# Side-chain choices for a minibinder against a staphylococcal SarA-like regulator

The target is a Staphylococcus transcriptional regulator with a SarA/SarZ/Rot-like helix-turn-helix domain. The site spans a helical face and the neighbouring strands and loop.

Target sequence: MTDENKAQLLKIYKKYNRVMSYIENKYKLTMNDIAILEIIQQNCRQQNMLMQPFLKIATTELDLSRTKVLASIRRLINQDRVSKLRSTKDERKVFLSMTEENNTKYQTLLDEIEAQVD

Starting minibinder, 94 residues: GPEEDRERIEDGLEDVLDFLILNLEDRPEERAIDAVAQNVDEGFGGKVEEARVRALARELIAAFRAFDAAQDGDKEAFEEQLRQAMVDSFDAAN

In silico complex, binder last:
Amino acid sequence: MTDENKAQLLKIYKKYNRVMSYIENKYKLTMNDIAILEIIQQNCRQQNMLMQPFLKIATTELDLSRTKVLASIRRLINQDRVSKLRSTKDERKVFLSMTEENNTKYQTLLDEIEAQVD
Amino acid sequence: GPEEDRERIEDGLEDVLDFLILNLEDRPEERAIDAVAQNVDEGFGGKVEEARVRALARELIAAFRAFDAAQDGDKEAFEEQLRQAMVDSFDAAN
């Protein structure tokens, strides 16, 4: 590995750690939570999505266990960053939604993260 | 057959875990038991009597509440605990 490639990897590592520390300290969120928020923004803005299809997408894309993704979603809901809606057809099922208010909060979070890395 | 039973039980376990993590705190106790019991019964393919299914549903809810109260519990160990409880209950009845 070249010296330039080593320096670039170290630079990436330092930025990652700065963001991780910032979101943990200020928001009590993990980097996995940010990644899951992005997948939610990509899949749940135009229409609500049943939790089971969403879990297949998120576990596959992030290589995370189903239980870890569920715990993250629960934390995001508790912080009003995403919304759950109970199915009218089967009350045991929920839909995952990112409302306009949720998305505005997410864009503000992304702006604050960007300020930390530059 | 046994392979089909295990696959169905695993699907039921997933539905139980989804409910416990995302929906339990929103529900009156009897409605939570009904929901978990429905998921367990579907996982068991109707091969276990209702009273045993409901008793198991109460045990699964209690196990989750203990796990959730600990706050730093091993999520994968908890999932395995619930899987084993469902498998043991099904095997005892069949």

On the target, M51, L70 and I73 form a hydrophobic patch. Around it lie the S65–K68 stretch, R74, the strand residues K84 and R86, and a loop carrying E91, R92 and K93.

All structures and outcomes here were computed, not measured in an assay. Each variant was built on, and compared with, the best design up to that point, called the parent sequence. Substitutions always refer to the binder.

## The charged rim

Variant 1 combined F19D and D26L in helix 1. F19 had only grazed target R92, while D26 had formed salt bridges with target K84 and R86. The pair was expected to weaken the complex greatly, and the binder could not be placed reliably. Lost charge pairing or a disturbed binder fold might have contributed, but the two substitutions could not be separated.

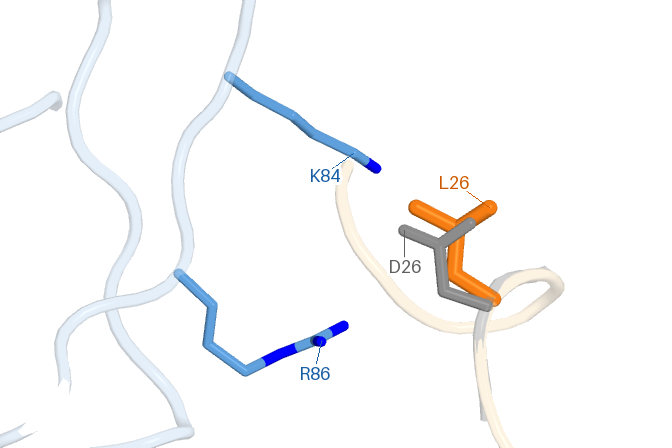
D26L overlaid on the parent's pose, with the old side chain gray, the new one orange, and target K84 and R86 blue. The close-ups each come from a single predicted structure, whose polar contacts are dashed; only those that persist from model to model count as bonds in the text.

Variant 2 carried E25W in helix 1 and E42Y in helix 2, replacing glutamates that had paired with target R74 and R92, respectively. Its predicted complex was much looser than the parent's. No dependable binding geometry emerged, perhaps because bulky neutral rings were poor replacements for acids beside these arginines.

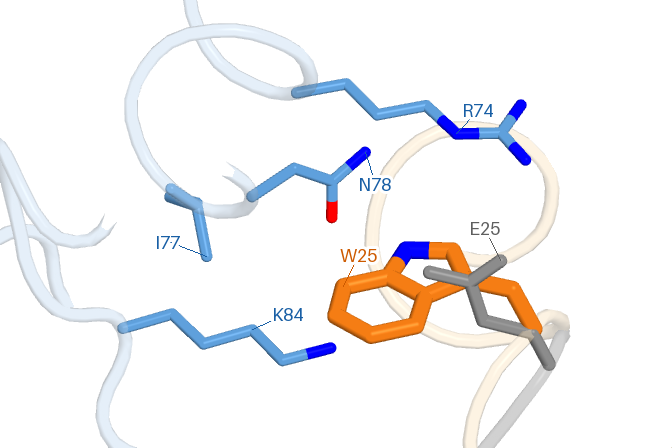
E25W beside target R74, I77, N78 and K84.

Variant 3 introduced E14G in helix 1 and E76D in helix 4. E14 had lain against target R66, with a salt bridge and a backbone hydrogen bond, and E76 had hydrogen-bonded to target S65. In a word, the prediction was better, and by a wide margin.

G14 made little contact, but D76 kept the S65 bond and added a salt bridge to target K68. Binder I21 and E79 also gained contacts with target T67. The shorter acid plausibly let helix 4 sit closer, though the glycine may have contributed too. Both substitutions were carried forward.

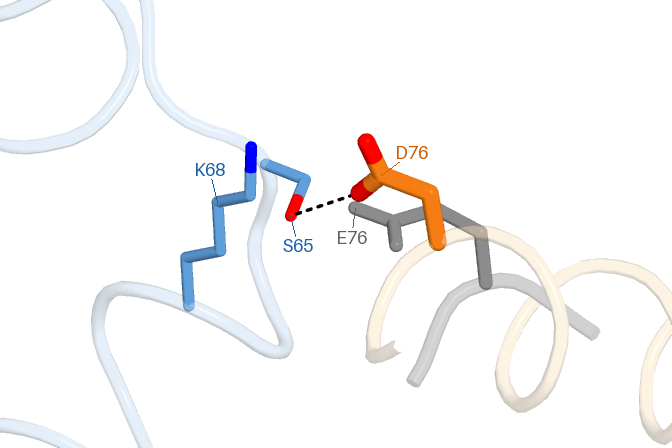
E76D with target S65 and K68.

## The central patch and its flanks

Variant 4 combined L22W, R27N and A35Y. L22 in helix 1 had nestled against target M51, L70 and R74, loop residue R27 had paired with target E91, and A35 in helix 2 had touched target R92. The modelled interaction lost a great deal of strength against the parent sequence, and its geometry became uncertain. Tryptophan may have been too large for the leucine's place, although it was not tested alone.

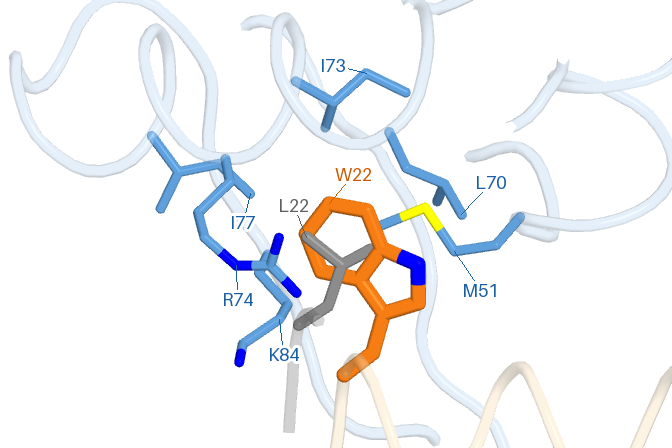
L22W among target M51, L70, I73 and R74.

Variant 5 paired E25W with E79W. E25 had formed a salt bridge with target R74, and E79 in helix 4 had hydrogen-bonded to the side chain and backbone of target T67. The computed verdict was a probable severe impairment, with no trustworthy placement. Tryptophan cannot accept hydrogen bonds as a carboxylate does, which could have mattered at T67, but E25W was also a suspect.

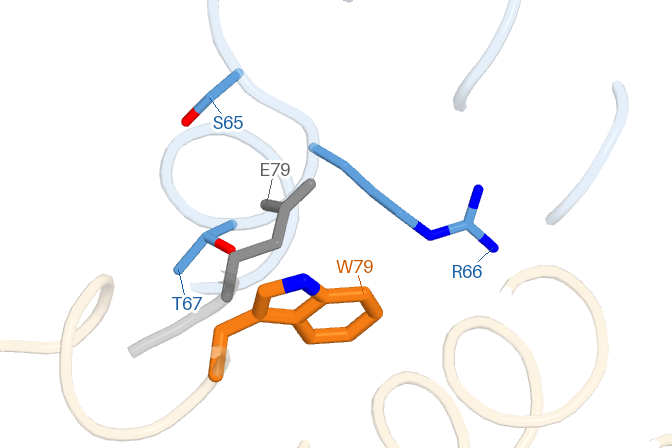
E79W near target S65, R66 and T67.

Variant 6 carried D15L and A35Y. D15 in helix 1 had brushed target Q52, and A35 had rested against target R92. This variant was expected to fall far short of the parent sequence in binding. L15 leaned on Q52, and Y35 contacted R92 and hydrogen-bonded to target E91, while binder I21 lost its backbone hydrogen bond to target R74. These contacts did not readily explain so large a drop.

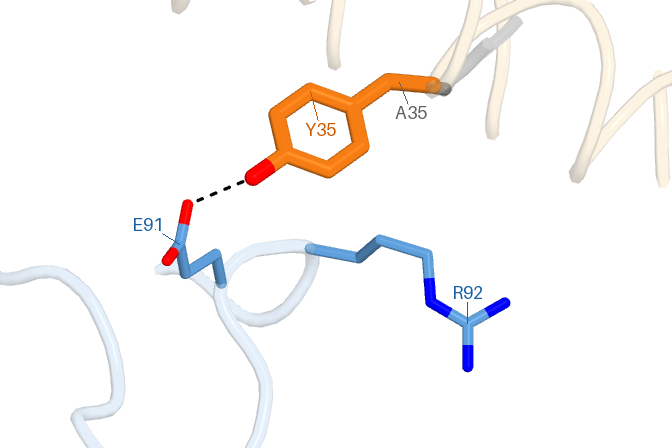
A35Y with target E91 and R92.

## The target helix from R66 to R74

Variant 7 introduced L17R in helix 1 and K75L in helix 4. L17 had contacted target R66, and K75 had stretched along target T67, K68 and A71. The changes were expected to weaken the complex sharply, and no convincing arrangement was found. Repulsion between the new arginine and R66 was one possible cause.

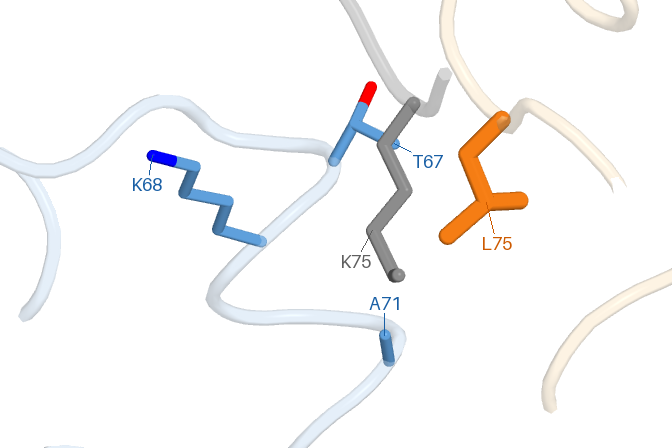
K75L beside target T67, K68 and A71.

Variant 8 combined I21K and E42F. I21 in helix 1 had sat against target T67, L70 and R74, and E42 had paired with target R92. The resulting complex was predicted to be far looser, and the binder's position was unresolved. A lysine between a hydrophobic residue and an arginine was probably unwelcome, and removing the acid near R92 may have added to the cost.

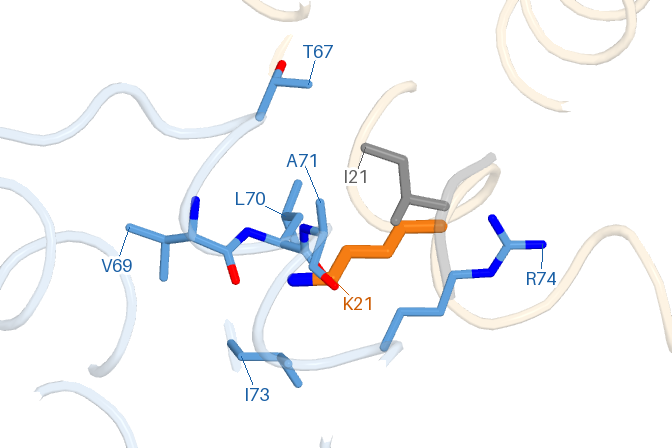
I21K overlaid on the parent's pose, near target T67, L70, A71 and R74.

Variant 9 carried I21V and D76I. Besides its side-chain contacts, I21 had made a backbone hydrogen bond to target R74, while D76 had engaged target S65 and K68. Put briefly, the prediction was much worse. V21 still touched target L70 and R74 but lost T67 and the backbone bond, and I76 only skimmed S65 and K68. Losing the aspartate's polar interactions seemed the likelier cause, without clearing the valine.

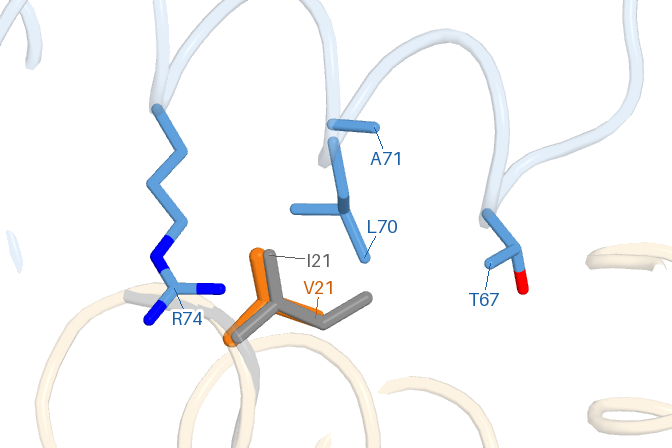
I21V with target T67, L70, A71 and R74.

## Both ends of the interface

Variant 10 combined G14K, R27H and F78V. G14 had made slight contact with target Q52 and R66, as had F78 in helix 4 with target T67. R27 had paired with target E91 while lying near the like-charged R86. The modelled interaction lost strength against the parent sequence.

K14 contacted R66, H27 scarcely reached R86 or E91, and V78 had no steady partner. Binder I21 and E25 also lost their polar links to target R74, and binder K75 drew near that positive charge, suggesting a less favorable seating overall.

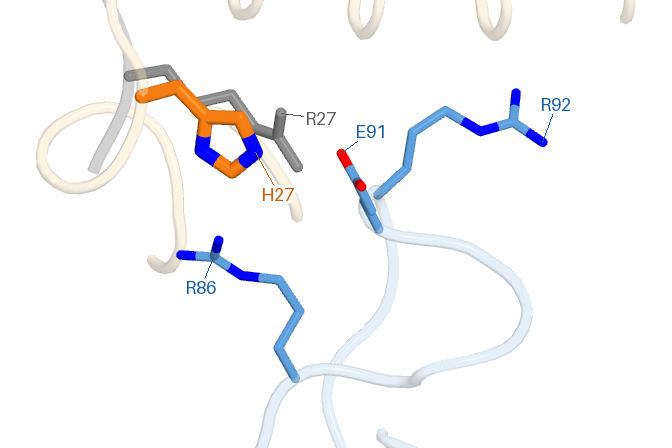
R27H near target R86, E91 and R92.

Variant 11 made D76G and E79I in helix 4, where D76 had bonded to target S65 and K68, and E79 to target T67. The prediction pointed to a major impairment and gave no reliable docking. Neither new residue has a side chain able to hydrogen-bond, so this helix may have lost its hold.

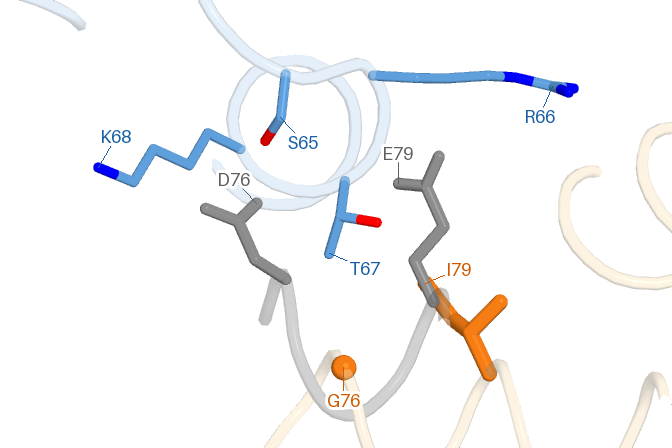
E79I and D76G beside target S65, R66, T67 and K68.

Variant 12 combined D18M, D26R and A35Y. D18 in helix 1 had paired with target R66 and touched L70, D26 had bridged target K84 and R86, and A35 had contacted target R92. This variant was expected to surpass the parent sequence in binding by a large margin.

M18 lay against target M51, Q52 and L70, and Y35 covered target E91 and R92, hydrogen-bonding to E91. R26 had no lasting contact, and binder I21 and E25 lost their polar links to target R74. Better nonpolar coverage plausibly outweighed those losses, although no single substitution could take the credit. All three entered the parent sequence.

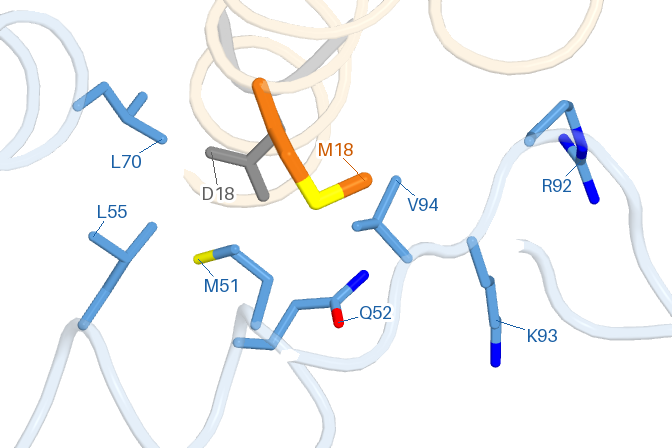
D18M among target M51, Q52, L70 and V94.

## Helices 1 and 4 against R66, T67 and L70

Variant 13 paired I21L with E79P. I21 had contacted target L70 and R74, while E79 now had a salt bridge to target R66 and a hydrogen bond to T67. The pair was expected to weaken the complex substantially, and the binder had no well-defined position. Proline removed the acid and may have distorted helix 4, so the effect of the leucine remained unclear.

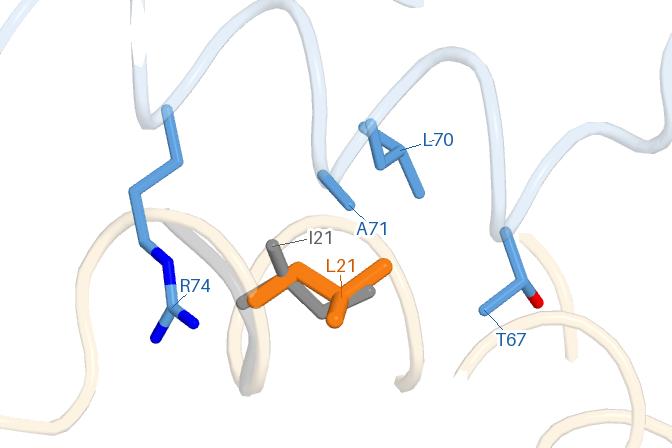
I21L overlaid on the parent's pose, with target T67, L70, A71 and R74.

Variant 14 carried L17W and E79D. L17 had rested on target R66, and E79 had linked R66 and T67. The predicted complex was much looser than the parent's, again without a credible geometry. Tryptophan might have crowded R66, or aspartate might have been too short to make the glutamate's bonds despite having the same charge.

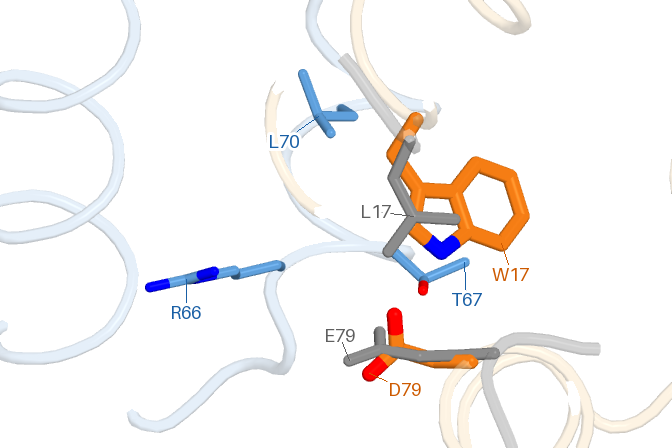
L17W and E79D near target R66, T67 and L70.

Variant 15 combined M18E, I21T and K75P. On the target, M18 had touched M51, Q52 and L70; I21 had touched L70 and R74; and K75 had touched T67, K68 and A71. Summed up, the prediction was roughly neutral, and the parent sequence stayed.

E18 kept M51 and hydrogen-bonded to Q52 and the backbone of target V94. T21 kept both partners and regained the backbone bond to R74, while P75 still met T67 and K68. Binder D15 traded Q52 for a salt bridge with target K93. New polar bonds may have offset the reduced hydrophobic contact, with threonine preserving isoleucine's branching.

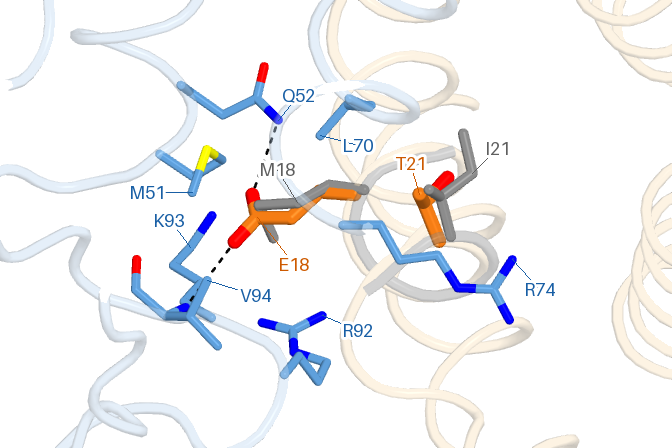
M18E and I21T with target M51, Q52, L70, R74 and V94.

## The K84–R86 strand and the adjoining patch

Variant 16 introduced R26E and R27F. R26 had lacked a steady partner, and R27 had paired with target E91 while sitting close to target R86. The modelled interaction gained strength over the parent sequence.

E26 formed salt bridges with target K84 and R86, F27 lay across R86 and E91, and binder F19 settled against target R92, although binder Y35 and Q38 lost hydrogen bonds. Replacing positive charges with an acid and a flat ring probably suited this basic strand. Both substitutions were kept.

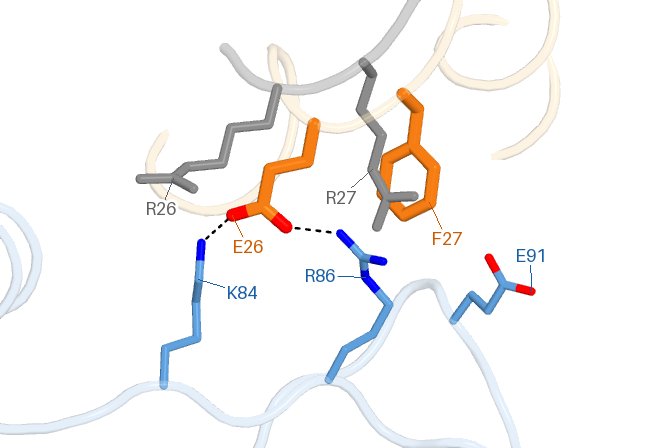
R27F and R26E beside target K84, R86 and E91.

Variant 17 carried E10R and L22I in helix 1. E10 had made a salt bridge and a backbone hydrogen bond with target R66, and L22 had contacted target M51, L70 and R74, with a backbone bond to K84. This variant was expected to bind about as well as the parent sequence, and it was not adopted. R10 retained only the backbone bond, while I22 kept the leucine's contacts and added target I73. Either both effects were small or they cancelled.

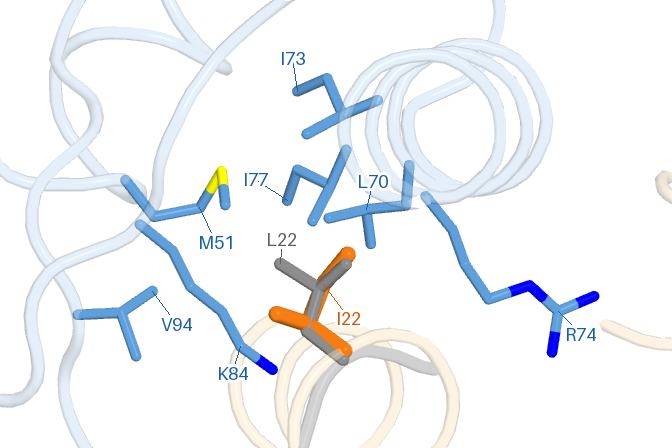
L22I among target M51, L70, I73, R74 and K84.

## The whole interface

The best design overall was variant 16, predicted to bind far better than the start. Its net substitutions were E14G, D18M, D26E, R27F, A35Y and E76D.

Final sequence: GPEEDRERIEDGLGDVLMFLILNLEEFPEERAIDYVAQNVDEGFGGKVEEARVRALARELIAAFRAFDAAQDGDKDAFEEQLRQAMVDSFDAAN

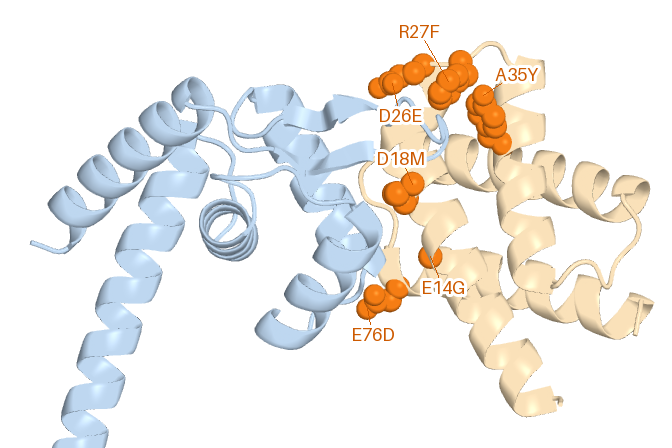
The final complex, with the target pale blue, the binder pale orange, and side chains that differ from the start as orange spheres.

Because every variant changed several residues, the preferences at individual positions are inferences. At the centre, the predictions favored medium-sized, mostly hydrophobic side chains at binder positions 18, 21 and 22, covering target M51, L70 and the stem of R74. Glutamate at 18, threonine at 21 and isoleucine at 22 were tolerated in the combinations tried.

Around that centre, they favored acids facing the target's basic and polar groups: binder D76 at S65 and K68, E79 at R66 and T67, and E42 at R92. An acid at binder position 26 suited target K84 and R86 but was not essential. Aromatic rings at binder positions 27 and 35 covered target R86, E91 and R92, and glycine fitted position 14.

The predictions disfavored variants that replaced binder D76, E79 or E42, placed positive charge at 17 or 21, or put tryptophan at 17, 22 or 25.